Side-chain changes in a minibinder directed against an Hpt domain

The binder covers a helical surface on an Hpt domain-containing protein from Bdellovibrionota, where nonpolar side chains lie between acidic and basic groups. It is a minibinder of 77 residues, and it meets this surface with its second and third helices. All structures and outcomes here are computed, so each verdict comes from a predicted complex and none from an experiment.

Target sequence: MKKMTIRIPSEMADIAPAYLEKRKRDLEGLKDALNRKDFEFISKLAHKTKGTAGGYGFTEMGNLAKALELAAKSGNYAETDEAFGHFHCHVESVEIEAQRFMSGTPRKV

Starting binder sequence: SEEEEEEEEFNIELLKKIMSEMMKLVEKEASISELADVLDDYADNLSPEAFKIAMQILLFLTAILKEKKKEKKKKKQ

Predicted complex (target, then binder):
């Protein structure tokens, strides 16, 4: 699986990683909801991600969340499963380019 | 219009709740992740405009939290 590195502004360095980790944790819940055909849950979570991801710099994640929301609203399992697969793959592959901040900052004085 | 005013009032009330919850977390010197969680929990109910305001609140309070932790570190010395 090819990693996707996203560069972020320095002011976002503190909050963007937290956002990404929450979205990675969402993947299990979304998969479970898909297995139950709980399209309402999927639609709501996808809607949130669509509305928020761009603000943190995760533009493609937002685009894929939009597709997932639309598929879930249709109630079509096959379409939702396909859209979820794209969303899942993307979220798993994203890495934030802030590694140089993390390597030395938390060390002692 | 009346509908626009009601929606605006609803979003203003949500922004007040977000700010209050985040300020309590700053007072307790919670983590930045905990501040971000507050915004995430309310995001579904915010208009795009209100979300931008909430992001500014998050960034502002994150800066305050970092400054409080820095000052506490200085007093230790």
């Amino acid at each position: 699986m090819k990693k996707m590195t996203i560069r972020i502004p320095s002011e976002m360095a503190d909050i963007a990683p937290a956002y990404l980790e929450k979205r990675k944790r969402d993947l299990e819940g979304l998969k479970d909801a898909l297995n139950r055909k709980d399209f309402e849950f999927i639609s709501k979570l996808a809607h949130k991600t669509k509305g928020t991801a761009g603000g943190y710099g995760f533009t493609e994640m937002g685009n894929l969340a939009k597709a997932l929301e639309l598929a879930a609203k249709s109630g079509n399992y096959a379409e939702t499963d396909e859209a979820f697969g794209h969303f899942h793959c993307h979220v798993e592959s994203v890495e934030i380019e802030a590694q140089r901040f993390m390597s030395g900052t938390p060390r002692k004085v | 219009s009346e509908e626009e005013e009601e929606e605006e009032e609803f979003n203003i009330e949500l922004l007040k709740k977000i700010m209050s919850e985040m300020m309590k977390l700053v007072e307790k010197e919670a983590s930045i992740s905990e501040l971000a969680d507050v915004l995430d929990d309310y995001a579904d109910n915010l208009s795009p405009e209100a979300f931008k305001i909430a992001m500014q609140i998050l960034l502002f309070l994150t800066a305050i939290l970092k400054e409080k932790k820095k000052e506490k570190k200085k007093k230790k010395q």

On the target, the site includes the acidic Glu11 and Asp14, the basic Lys22, Arg23 and Lys48, and an uncharged patch of Met12, Ile15, Ala18, Tyr19, Thr52, Gly55 and Tyr56. Each variant makes one change to the binder and is compared with the current lead, which at first is the starting design.

1. A43G, in helix 2, ranks lower than the starting design. The binder's Ala43 rests against Lys48 of the target, whereas glycine only grazes the target's Thr52. The binder's Asp40 also loses its salt bridge to Lys48, and new contacts with the target's His47 and Glu11 do not compensate. Removing the methyl group probably costs both a close fit and some helix stability.

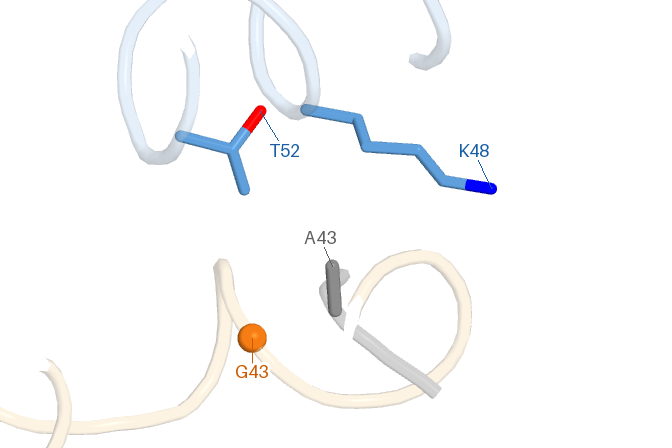
The A43G change beside target Lys48 and Thr52, with the old side chain in gray, the new one in orange and target residues in blue. Throughout, dashed lines are the polar contacts of just the one model drawn; the text follows the consensus of the predictions, so the two can differ.

2. L59H, in helix 3, is predicted to impair binding. Leucine here lies against the target's Ile15. Histidine instead contacts the target's Glu11 and forms a hydrogen bond to its backbone, which appears to be a poor exchange for nonpolar contact with Ile15.

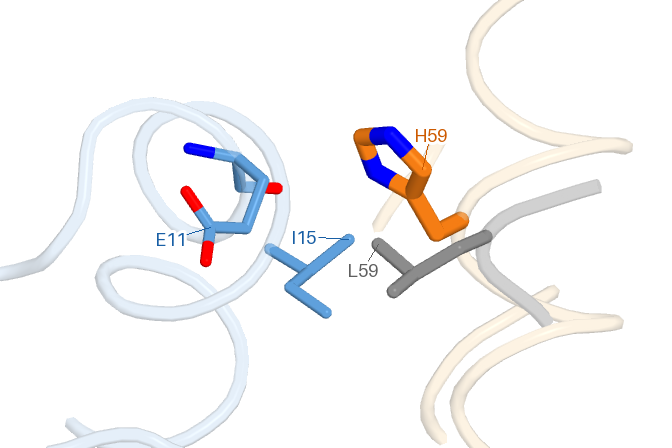
The L59H change with target Glu11 and Ile15.

3. K66Y scores far below the current lead. The binder's Lys66, in helix 3, lies along the target's Asp14 and forms a salt bridge with it. With tyrosine, the complex cannot be placed with confidence, so its contacts are unknown. Loss of the positive charge opposite Asp14 is a plausible cause, although the bulk of the ring may also matter.

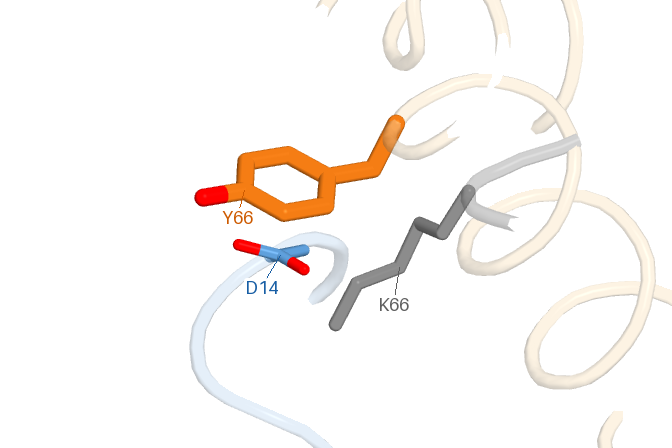
The K66Y change near target Asp14.

4. The F51S variant ranks lower. The ring of the binder's Phe51, in helix 3, covers the target's Thr52, while serine keeps no consistent contact with the target. A short polar side chain is presumably unable to span the gap.

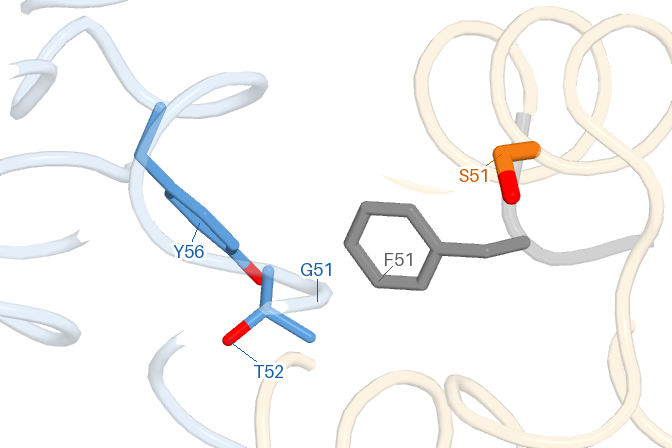
The F51S change opposite target Gly51, Thr52 and Tyr56.

5. A43T is predicted to weaken binding. Threonine gives up alanine's contact with the target's Lys48 in favor of Thr52, and the binder's Leu59 gains a contact with the target's Glu11. Since glycine also falls short, alanine may offer the best combination of size and helix preference among the three. Threonine is branched close to the backbone and is generally less suited to helices.

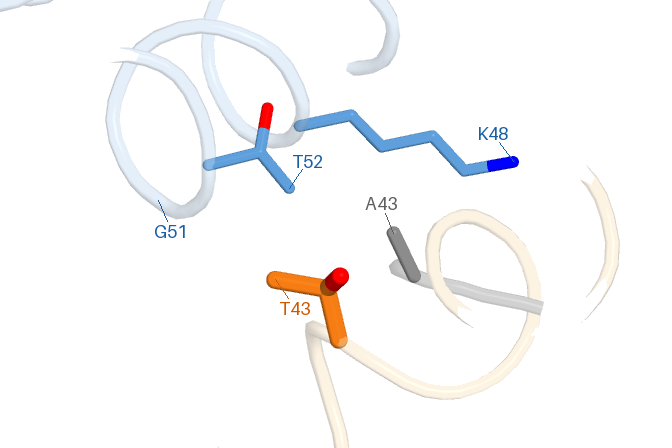
The A43T change among target Lys48, Gly51 and Thr52.

6. M55L scores above the starting design and becomes the current lead. The binder's Met55, in helix 3, contacts the target's Met12 and Tyr56. Leucine retains both and also settles against the target's Gly55. Glycine leaves the target's backbone exposed, and a compact nonpolar side chain may cover it more closely than flexible methionine does.

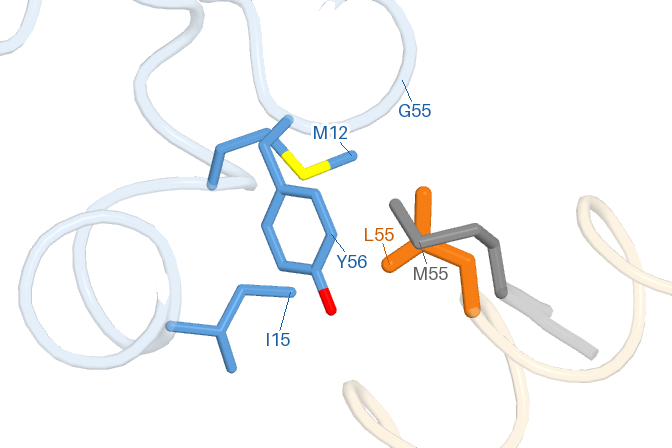
The M55L change with target Met12, Ile15, Gly55 and Tyr56.

7. With I32F, in helix 2, the design ranks below the current lead, which now carries Leu55. In that lead the binder's Ile32 touches the target's Ile15, but phenylalanine lies against Asp14 instead. The binder's Asp40 and Asp41 gain salt bridges to the target's Lys22, yet these seemingly fail to offset trading a nonpolar partner for a charged one.

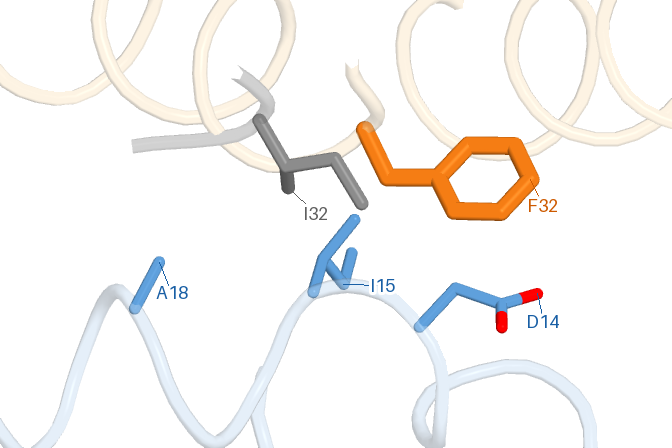
The I32F change beside target Asp14, Ile15 and Ala18.

8. L39W is predicted to impair binding severely. The binder's Leu39, in helix 2, has only marginal contact with the target's Tyr56, and the tryptophan variant yields no reliable arrangement of the two proteins. So small a contact does not explain the loss. The large indole ring may crowd the interface or disturb the binder's own helices.

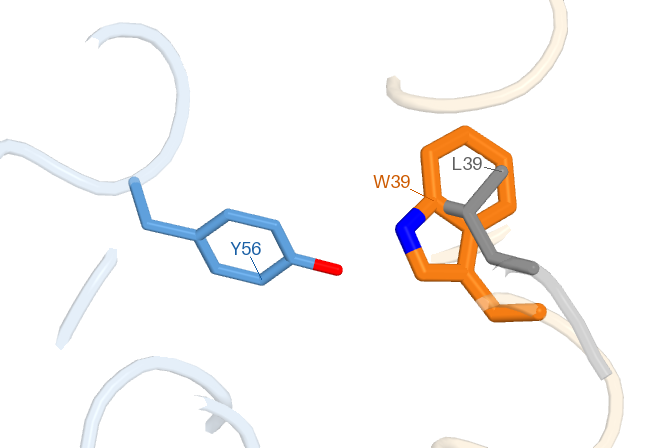
The L39W change near target Tyr56, with the variant laid onto the earlier design's pose.

9. F51Y ranks about level with the current lead and is not carried forward. Tyrosine preserves the contact with the target's Thr52, and it also touches and hydrogen-bonds to the target's Tyr56. The binder's Thr62 additionally meets the target's Asp14. Set beside the serine variant, this suggests that the ring is the useful feature, while the hydroxyl brings no net gain.

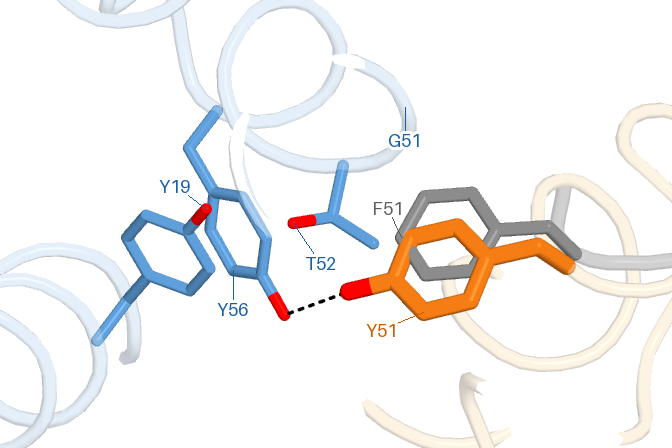
The F51Y change with target Tyr19, Gly51, Thr52 and Tyr56.

10. D40S ranks far lower. In the current lead the binder's Asp40, in helix 2, forms salt bridges with the target's Arg23 and Lys48, makes a backbone hydrogen bond with Lys48 and lies against Lys22. The serine variant has no dependable predicted position on the target. A carboxylate facing this basic cluster probably helps to hold the binder in place, and a neutral hydroxyl cannot supply that charge.

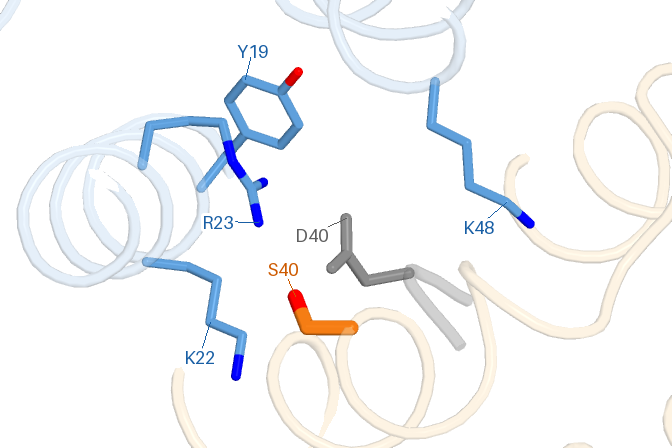
The D40S change facing target Tyr19, Lys22, Arg23 and Lys48.

11. For T62K, in helix 3, binding is predicted to weaken greatly. Threonine contacts the target's Ile15, whereas lysine forms a salt bridge with the target's Asp14 and a hydrogen bond to the backbone of Glu11. Meanwhile the binder's Leu59 loses Ile15, and its Lys66 no longer lies against Asp14. The new polar bonds thus seem to come at the expense of the existing fit along helix 3.

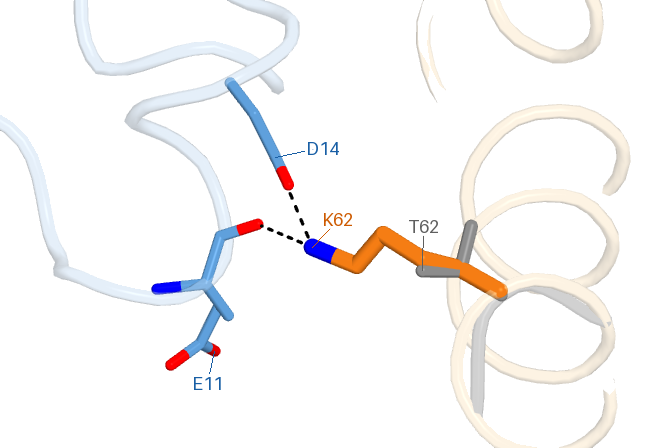
The T62K change with target Glu11 and Asp14, the old binder laid onto the new pose.

12. The L58I variant scores far below the current lead. Both leucine and isoleucine at this helix 3 position touch the target's Ile15, so the contacts do not account for the result. Moving the branch nearer the backbone may strain the helix or alter the local fit.

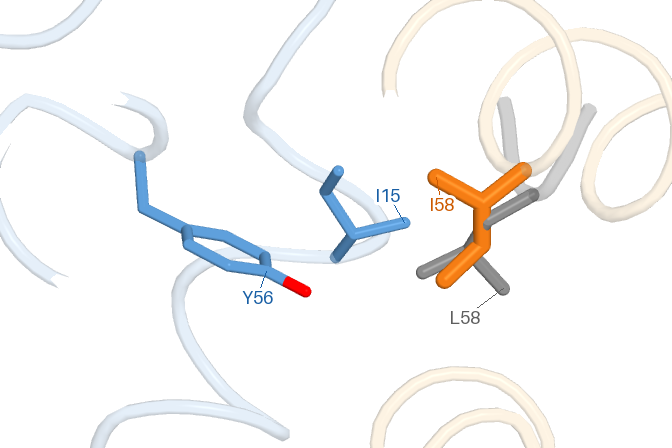
The L58I change beside target Ile15 and Tyr56.

13. A36V is predicted to strengthen binding, and it joins M55L in the current lead. The binder's Ala36, in helix 2, scarcely reaches the target's Ala18. Valine contacts Ala18 together with the target's Ile15, Tyr19, Lys22 and Tyr56, and the binder's Leu58 now reaches Tyr56 as well. The added methyl groups appear to fill a largely nonpolar hollow that alanine leaves open.

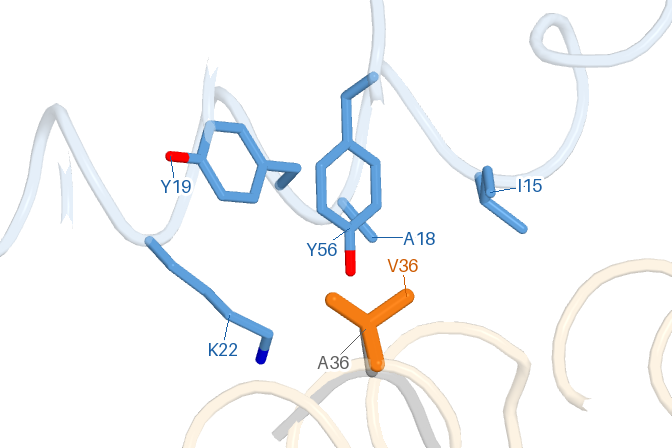
The A36V change among target Ile15, Ala18, Tyr19, Lys22 and Tyr56.

14. D40S, now made alongside Leu55 and Val36, again ranks far lower. Aspartate's salt bridges to the target's Arg23 and Lys48 give way to faint contacts between serine and those residues and Tyr19. The binder's Asp41 takes up a salt bridge with Lys48, while its Asp44 loses contact with that lysine. Neither the neighboring acid nor the added valine seems able to replace the charge at position 40.

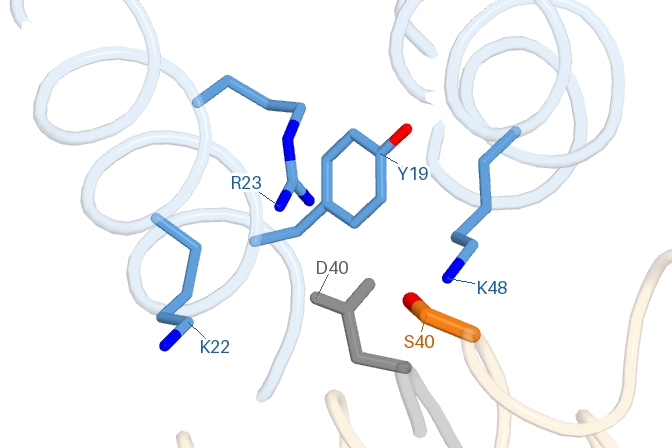
The D40S change in the Val36 design, with target Tyr19, Lys22, Arg23 and Lys48.

15. D40T scores below the current lead. Threonine rests against the target's Lys48 but cannot form aspartate's salt bridges, and the binder's Asp44 again loses Lys48. The penalty is smaller than for serine, perhaps because the extra methyl group preserves some contact. Both neutral replacements point to a preference for negative charge here.

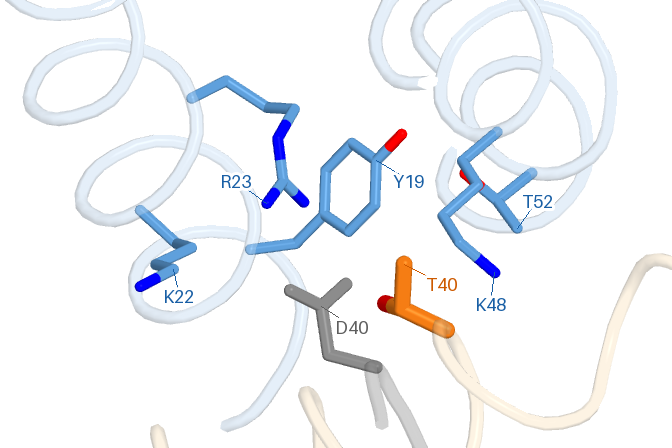
The D40T change with target Tyr19, Lys22, Arg23, Lys48 and Thr52.

16. F51G is predicted to impair binding. Without the ring, binder position 51 loses the target's Thr52 and finds no stable partner, although the binder's Asp40 moves into closer contact with the target's Lys48. Glycine and serine both fall short where tyrosine holds level, which supports a need for a side chain large enough to cover Thr52.

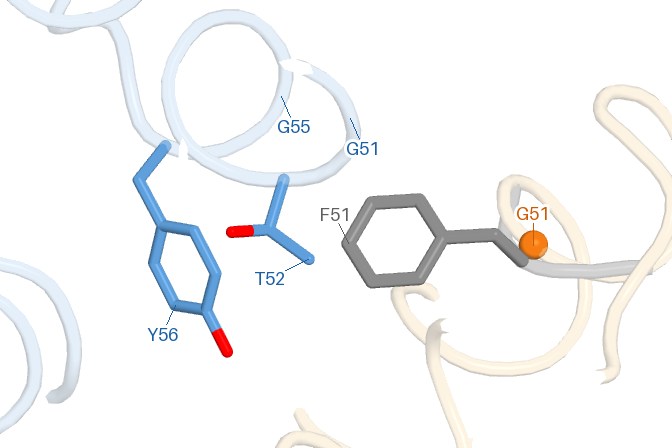
The F51G change opposite target Gly51, Thr52, Gly55 and Tyr56.

17. L55K ranks lower than the current lead. The binder's Leu55 lies against the target's Gly55 and Tyr56. Lysine keeps the glycine contact and adds a hydrogen bond to its backbone, but loses Tyr56. Reaching Gly55 is therefore not sufficient, and the advantage of leucine more likely lies in covering both residues with an uncharged side chain.

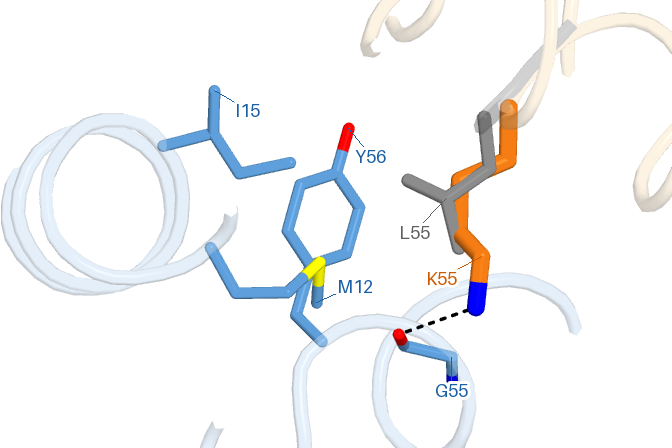
The L55K change with target Met12, Ile15, Gly55 and Tyr56.

The best design overall carries M55L and A36V. It ranks far higher than the starting design, and its interface is predicted with confidence.

Final binder sequence: SEEEEEEEEFNIELLKKIMSEMMKLVEKEASISELVDVLDDYADNLSPEAFKIALQILLFLTAILKEKKKEKKKKKQ

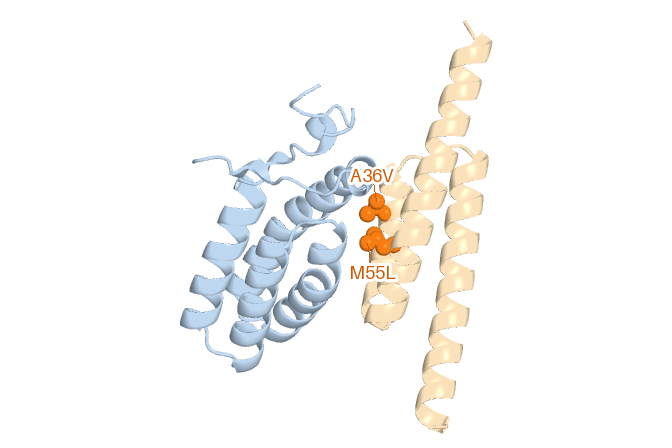
The whole final complex, with the target in pale blue, the binder in pale orange and the side chains that differ from the start as orange spheres.

For this target, the predictions favor a closely fitted nonpolar center with complementary charges at its edges. In the center, the binder's Val36 fills the space among the target's Ile15, Ala18, Tyr19 and Tyr56, and its Leu55 covers Gly55 and Tyr56. Ile32, Leu58, Leu59 and Thr62 of the binder surround the target's Ile15. Binder position 51 is best served by an aromatic ring over the target's Thr52, either phenylalanine or tyrosine, and position 43 by alanine beside the target's Lys48. At the edges, the favored pairings are the binder's Asp40 with the target's Arg23 and Lys48, and the binder's Lys66 with the target's Asp14.

The predictions disfavor removing either of those charges, shrinking position 51, placing large rings at positions 32 or 39, and exchanging Leu58 for isoleucine. They also weigh against lysine or histidine where tested at positions 55, 59 and 62, since each gains polar bonds while losing contact with the target's Tyr56 or Ile15.